Student: The binder covers a patch of strands and loops on a YopX family protein from Paenibacillus. What does that surface offer an 84-residue minibinder?

The target sequence is MNIKAPRAWYKPLGVMIQPESVESINFETKVIGVYMVIDGRGFHRLRLSDFELMWPVGISDMNGKAMYQKDIMKVPDLYETPENTQMTYHNAIIDFSSYTFWLGNDPLYEDADYISAECEIIGNVYENPELAPKEGADKHEPV

The starting binder is SKKLQKLKQNLILEFEFLVELIKLFFAKLKEIKEDEDLSEEEKEKEIEKLKKLFKKGVKDILEEIANLIKKIEEEEENDDDDDN

Backbone model:
């Protein structure tokens, strides 16, 4: 079974590990093997509990880029008048809760085709916290 | 015993994790210091954030090392009782 590797955030140094650089995860020994860009892609066996793992959603964005948990998506605001020729956007986070993925407050898989065709990954919550939905969206980002 | 040997293996792993974290910390520090796109003030802010994260990471590893040492001592005491 070819399970796609998660993206991994190394908390002690604030370093993102792309899925292609995650060599192995052993959940029994709690060891993760990674290649680190900061030391010329040297191989390191590191403490699994020091990582935040971000699992793939299984669909791609409008640019063909694979979507991961904790990605920040640029999402078109839907405007229903036939005269609307201006597109506006909002940011939403991909979360996992209640046994499914969410894009903001909406179950992601209910609109998967639309999301894949019209939404763009613009960052993630660890590398780009400034892009996350702002304080005025309390009903979307509980405090 | 087999349980004692596994505890000692886990202790060795935690020390290895600590060594790797320290090596990577200095690699990251060098990366920040050599970044030509950052001002000196921006470098100072990034280094301070890095140090805070690093200190927490080290603390978490040291706590597990202490926990494993305690477990090893307890397991060695139980093995001595079996030899009576």
């Amino acid at each position: 079974m070819n399970i796609k590797a998660p993206r991994a955030w190394y908390k002690p140094l604030g370093v993102m590990i792309q899925p292609e650089s995650v060599e192995s995860i052993n959940f029994e020994t709690k060891v993760i093997g990674v290649y680190m860009v900061i030391d010329g892609r040297g191989f390191h066996r590191l403490r699994l509990s020091d990582f935040e793992l971000m699992w793939p959603v299984g669909i791609s964005d409008m640019n063909g880029k694979a979507m991961y948990q904790k990605d920040i998506m640029k999402v078109p605001d839907l405007y229903e008048t036939p005269e609307n020729t201006q597109m506006t956007y909002h940011n939403a986070i991909i979360d996992f809760s209640s046994y499914t993925f969410w894009l903001g407050n909406d179950p992601l898989y209910e609109d998967a085709d639309y999301i894949s065709a019209e939404c763009e990954i613009i960052g993630n919550v660890y590398e780009n916290p400034e892009l996350a939905p702002k304080e005025g969206a309390d009903k979307h980002e509980p405090v | 015993s087999k349980k004692l040997q596994k505890l000692k293996q886990n202790l060795i792993l935690e020390f290895e994790f600590l060594v790797e974290l320290i090596k990577l910390f200095f690699a990251k520090l060098k990366e920040i210091k050599e970044d030509e796109d950052l001002s000196e003030e921006e470098k100072e802010k990034e280094i301070e954030k890095l140090k805070k994260l690093f200190k927490k990471g080290v603390k978490d590893i040291l706590e597990e090392i202490a926990n494993l040492i305690k477990k090893i001592e307890e397991e060695e005491e139980n093995d001595d009782d079996d030899d009576n």

Tutor: It offers hydrophobic side chains, including V31, M36 and L46 on strands and P12, L13 and I38 in loops, alongside the charged R45, R47 and D50. The binder lays two helices across them, the first making most of the contacts. All structures and effects discussed here come from computation, with nothing measured in a laboratory.

Student: Call the best design so far the template. What happens to it with E14F and F54N?

Tutor: That mutant comes out far behind in the prediction. In the template, E14 forms a salt bridge with target R47, and F54 makes a backbone-to-backbone hydrogen bond with target P12. The mutant has no reliable placement. Losing the charge pair may contribute, but either mutation could be responsible.

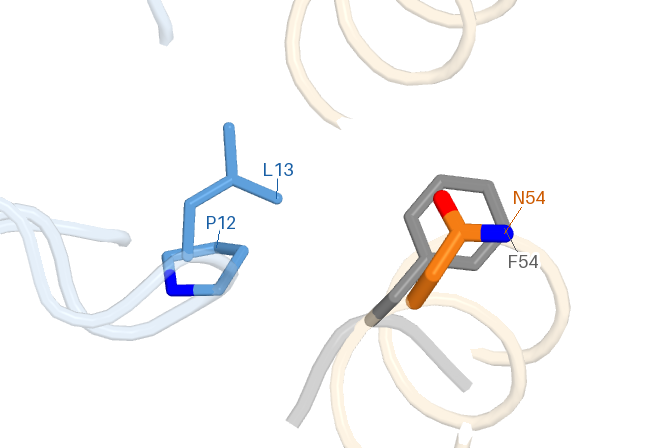
F54N is shown near target P12 and L13, with the old side chain gray, the new one orange and target residues blue. Here and below, any dashes link polar atoms that lie close in one sampled model; the discussion ignores those that don't recur across predictions.

Student: What about E34N with L53N?

Tutor: The pair is predicted to be advantageous and becomes the template. Position 34 has no steady target contact either way, while N53 rests against target P12 as leucine did. Binder E14 also gains packing against target R47. These small differences neither explain the gain clearly nor single out a mutation.

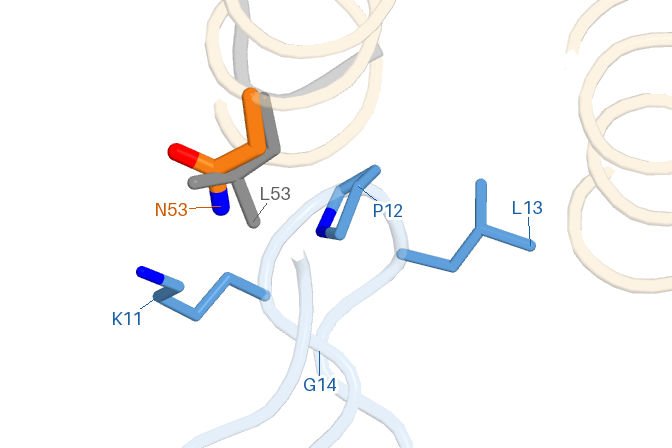
L53N is shown beside target K11, P12, L13 and G14.

Student: How does F17P fare?

Tutor: It is expected to hurt badly. F17, in the first helix, lies against target V31, L46 and R47, and with proline no convincing complex emerges. Proline probably both removes that broad contact and distorts the helix.

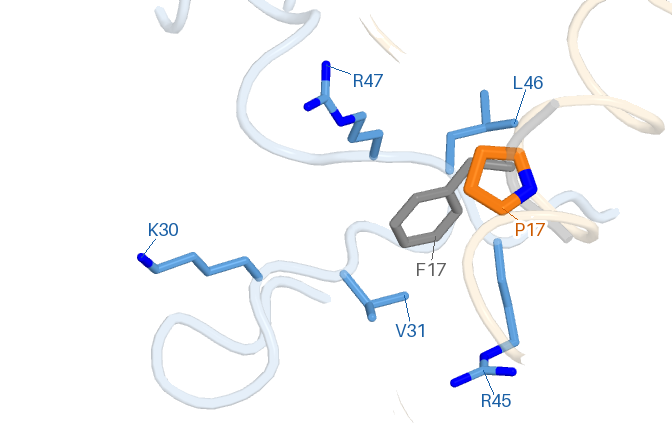
F17P is shown with target V31, R45, L46 and R47.

Student: And L13A in the binder's first helix?

Tutor: This mutant is less likely to bind, by the model. Leucine touches target V31, whereas alanine makes no steady contact, and binder E14 loses its packing against target R47. A methyl group seems too short to reach the valine.

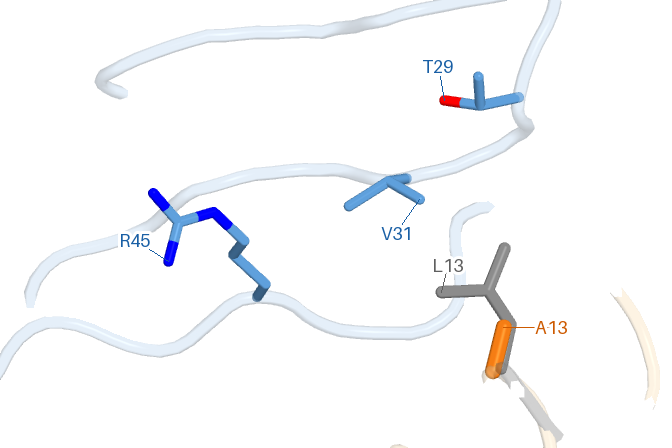
Binder L13A is shown near target T29, V31 and R45.

Student: What does D60Q do?

Tutor: It is predicted to be severely damaging. D60, in the second helix, sits close to target D50, another negative charge, yet the neutral glutamine leaves the binder without a dependable position. Removing the charge is evidently not enough, and the longer side chain may fit poorly.

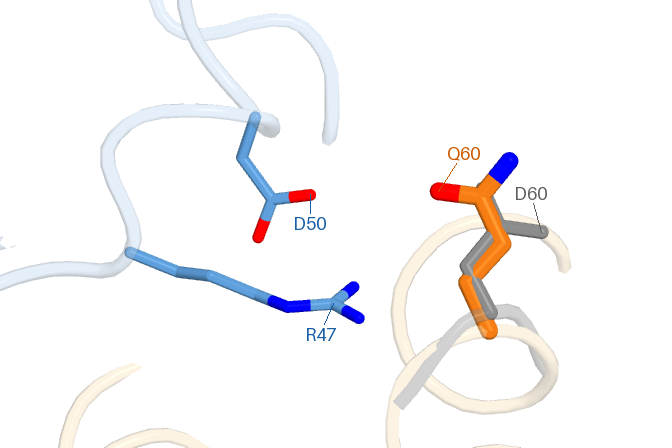
D60Q is shown with target R47 and D50.

Student: Suppose E14D comes with L21G?

Tutor: The prediction puts that mutant far behind, with no trustworthy arrangement on the target. L21 normally nestles against target Y10, P12 and L13. Glycine removes that side chain and tends to loosen helices, while aspartate shortens the acid reaching target R47. Either could matter.

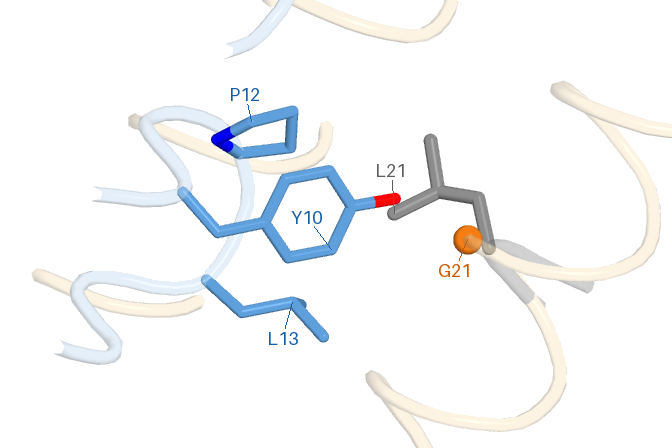
L21G is shown against target Y10, P12 and L13.

Student: And L21A together with G57A?

Tutor: Binding becomes much less likely, by the model, which cannot place this mutant securely. Alanine at 21 probably covers too little of target Y10, P12 and L13. However, binder G57 just grazes target P12, and an added methyl there could crowd the loop.

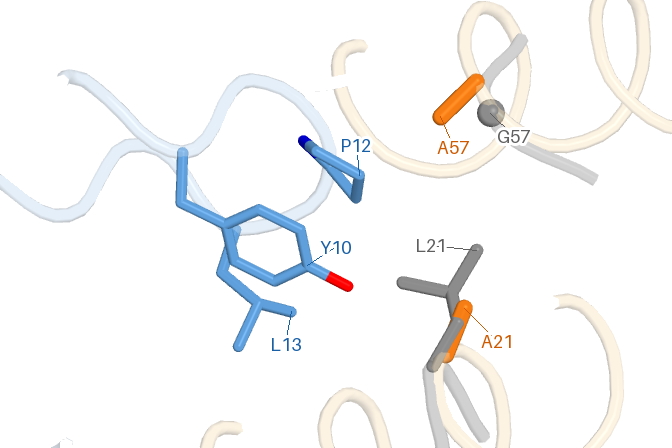
L21A and G57A are shown with target Y10, P12 and L13.

Student: What is the outcome for D60S?

Tutor: It comes out ahead in the prediction and joins the template. Where aspartate sat near the like charge of target D50, serine makes hydrogen bonds to target R47, including one involving backbone. Binder E14 stops packing against that arginine but keeps its salt bridge. Since glutamine is also neutral, the benefit probably depends on serine's small size and hydrogen bonding.

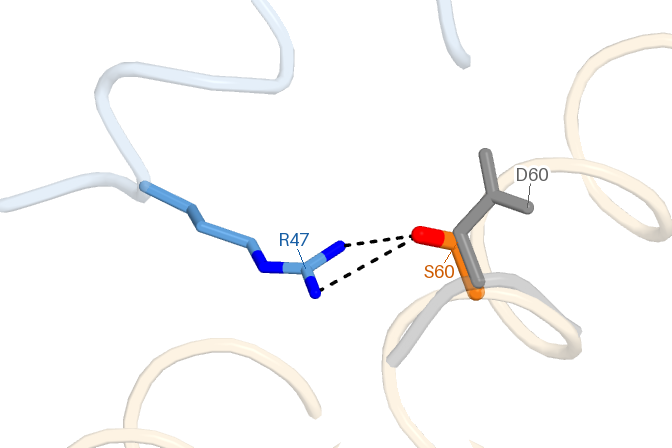
D60S is shown beside target R47.

Student: How about K8Y and I69K?

Tutor: Together they are expected to hurt greatly. Neither original residue has a steady hold on the target, so the contacts do not explain why the mutant lacks a credible bound structure. An effect on the binder's own fold is possible.

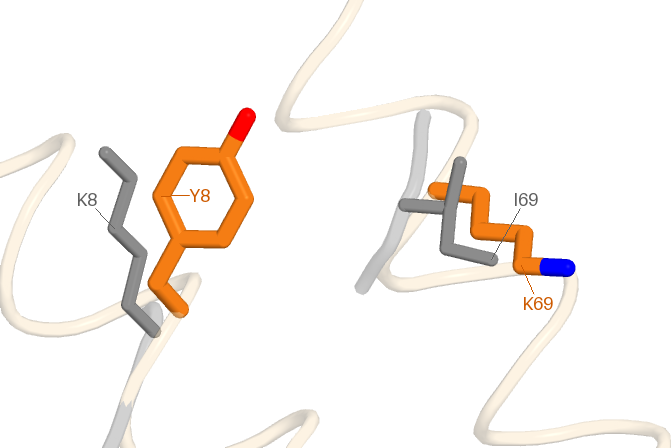
K8Y and I69K are shown, with no target residue near enough to draw.

Student: What follows from F17L with F54H?

Tutor: That combination is predicted to be very damaging, and its placement is uncertain. Leucine may cover target V31, L46 and R47 less fully than phenylalanine. Histidine could in principle keep the backbone bond to target P12, but might alter packing around it, so the cause stays open.

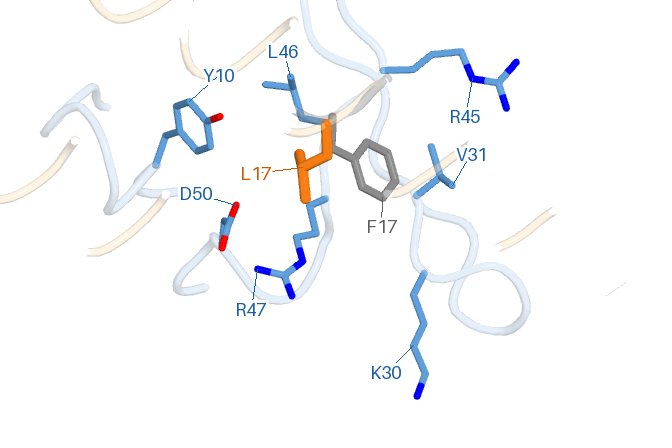
F17L is shown among target residues including V31, L46 and R47.

Student: And L24Y plus L50K?

Tutor: They fall far behind in the prediction, with no well-defined complex. L24 fits among target M36, I38, H44 and L46, where tyrosine may be too bulky. L50, on the second helix, meets target L13, a hydrophobic partner that may suit lysine poorly.

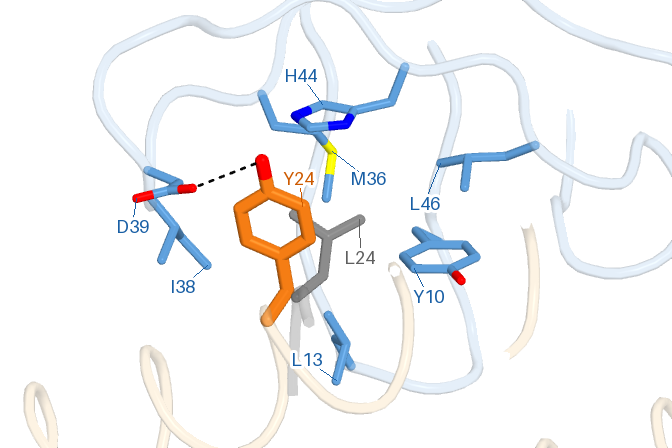
L24Y is shown among target residues including M36, I38, H44 and L46.

Student: Where do E14S and A27T leave the design?

Tutor: Much less likely to bind, by the model, and without a reliable docked position. Serine cannot reproduce the salt bridge to target R47. A27 sits against target I38, and the branched threonine could crowd that contact or weaken the helix.

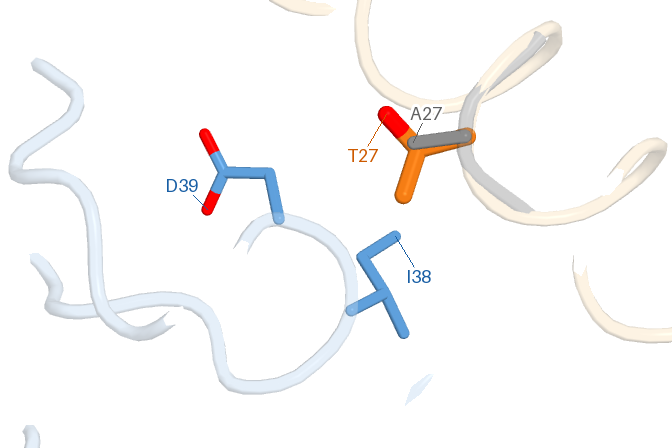
A27T is shown near target I38 and D39.

Student: What about F17Q with E31L?

Tutor: Heavy damage is predicted, and no clear binding mode remains. E31 only brushes target I38, whereas F17 covers target V31, L46 and R47. Losing the ring is the likelier cause, consistent with the other mutants at 17, although this pair does not isolate it.

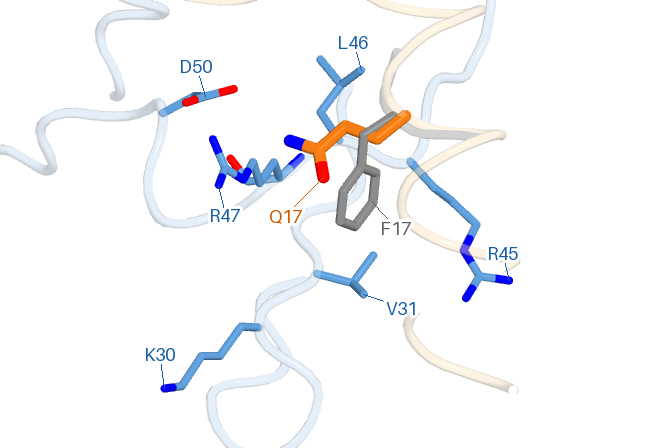
F17Q is shown with target V31, R45, L46 and R47.

Student: How do F25Y and E64P turn out?

Tutor: They come out far behind in the prediction. Y25 still leans on target L13, and P64, like the glutamate, only skims target R47, so the contacts offer no explanation. Proline may disturb the second helix, though a cost from tyrosine's hydroxyl cannot be excluded.

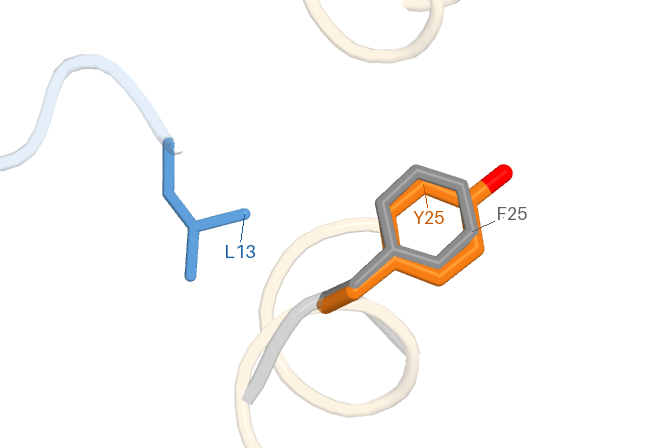
F25Y is shown beside target L13.

Student: And E14D combined with L50K?

Tutor: This pairing is expected to hurt severely, and the model finds no settled fit. The shorter acid may struggle to reach target R47, while lysine brings charge beside target L13. Both have appeared in other damaging pairs, but neither alone.

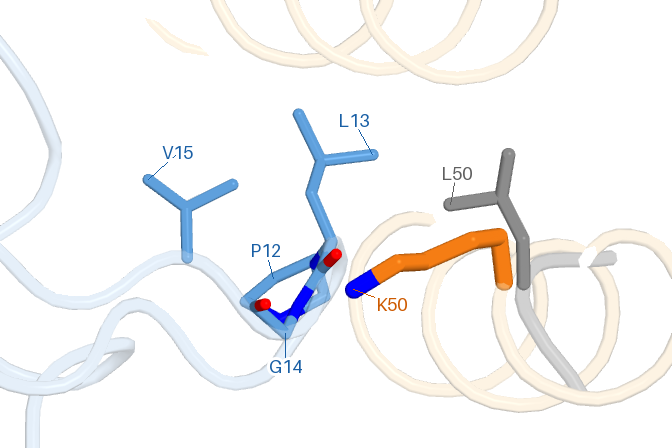
L50K is shown with target P12, L13, G14 and V15.

Student: What do E31Q and K55A do?

Tutor: They are expected to help, and both enter the template. Q31 brushes target I38 as lightly as glutamate did, and position 55 has no steady target contact before or after. Alanine might stabilize the second helix, but the contacts do not account for the gain.

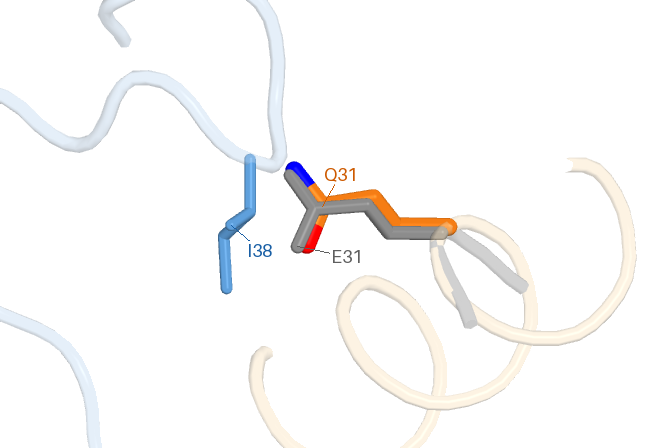
E31Q is shown near target I38.

Student: What happens with E14Q and I61V?

Tutor: The mutant is far less likely to bind, by the model, and cannot be positioned with confidence. Both original residues engage target R47, E14 through charge and I61 through packing. Glutamine keeps the length but loses the charge, and valine is smaller, so either may loosen that grip.

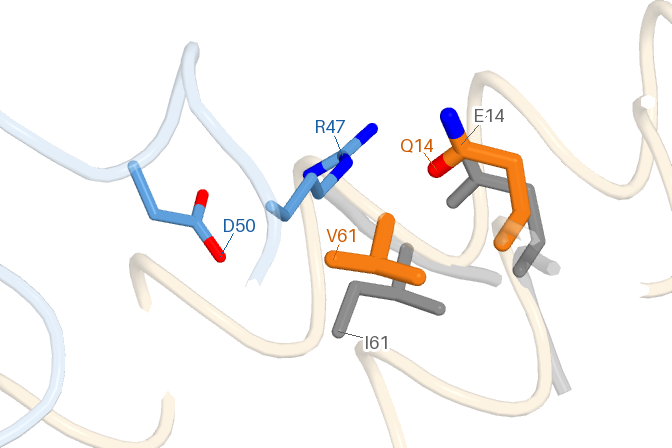
E14Q and I61V are shown with target R47 and D50.

Student: Which design is best overall?

Tutor: The template carrying E31Q, E34N, L53N, K55A and D60S. It comes out far ahead of the start in the prediction, with a confidently modelled interface.

Its sequence is SKKLQKLKQNLILEFEFLVELIKLFFAKLKQIKNDEDLSEEEKEKEIEKLKKNFAKGVKSILEEIANLIKKIEEEEENDDDDDN

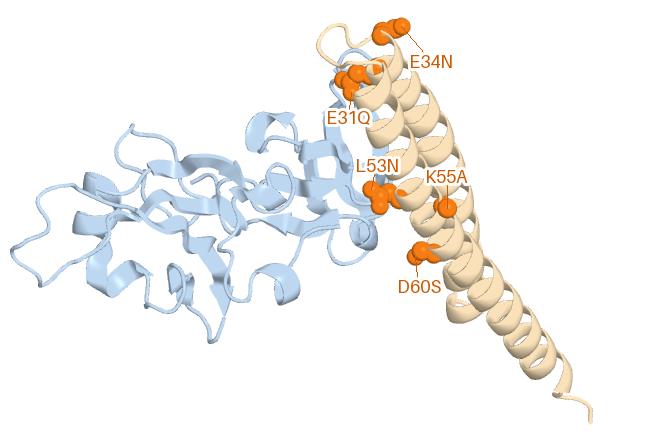
The whole final complex is shown with the target pale blue, the binder pale orange and the mutated side chains as orange spheres.

Student: So what does this target want from a binder?

Tutor: The predictions favor a hydrophobic face on the first helix. Binder L13 reaches target V31, an aromatic F17 spans target V31 and R45 through R47, L21 covers target Y10, P12 and L13, and L24 fits beside target M36 and I38. From the second helix, L50 meets target L13 and the backbone of F54 bonds to target P12.

Around target R47, they favor a long acid at binder position 14, a small hydrogen-bonding serine at 60 and isoleucine at 61. Only positions 13, 17 and 60 have evidence from single mutations, so the other preferences are more tentative.

They disfavor shrinking the hydrophobic anchors, crowding or charging them, placing aspartate or glutamine at 60, and putting proline in the helices. Positions away from the target also deserve care, since mutations there can sharply lower predicted binding.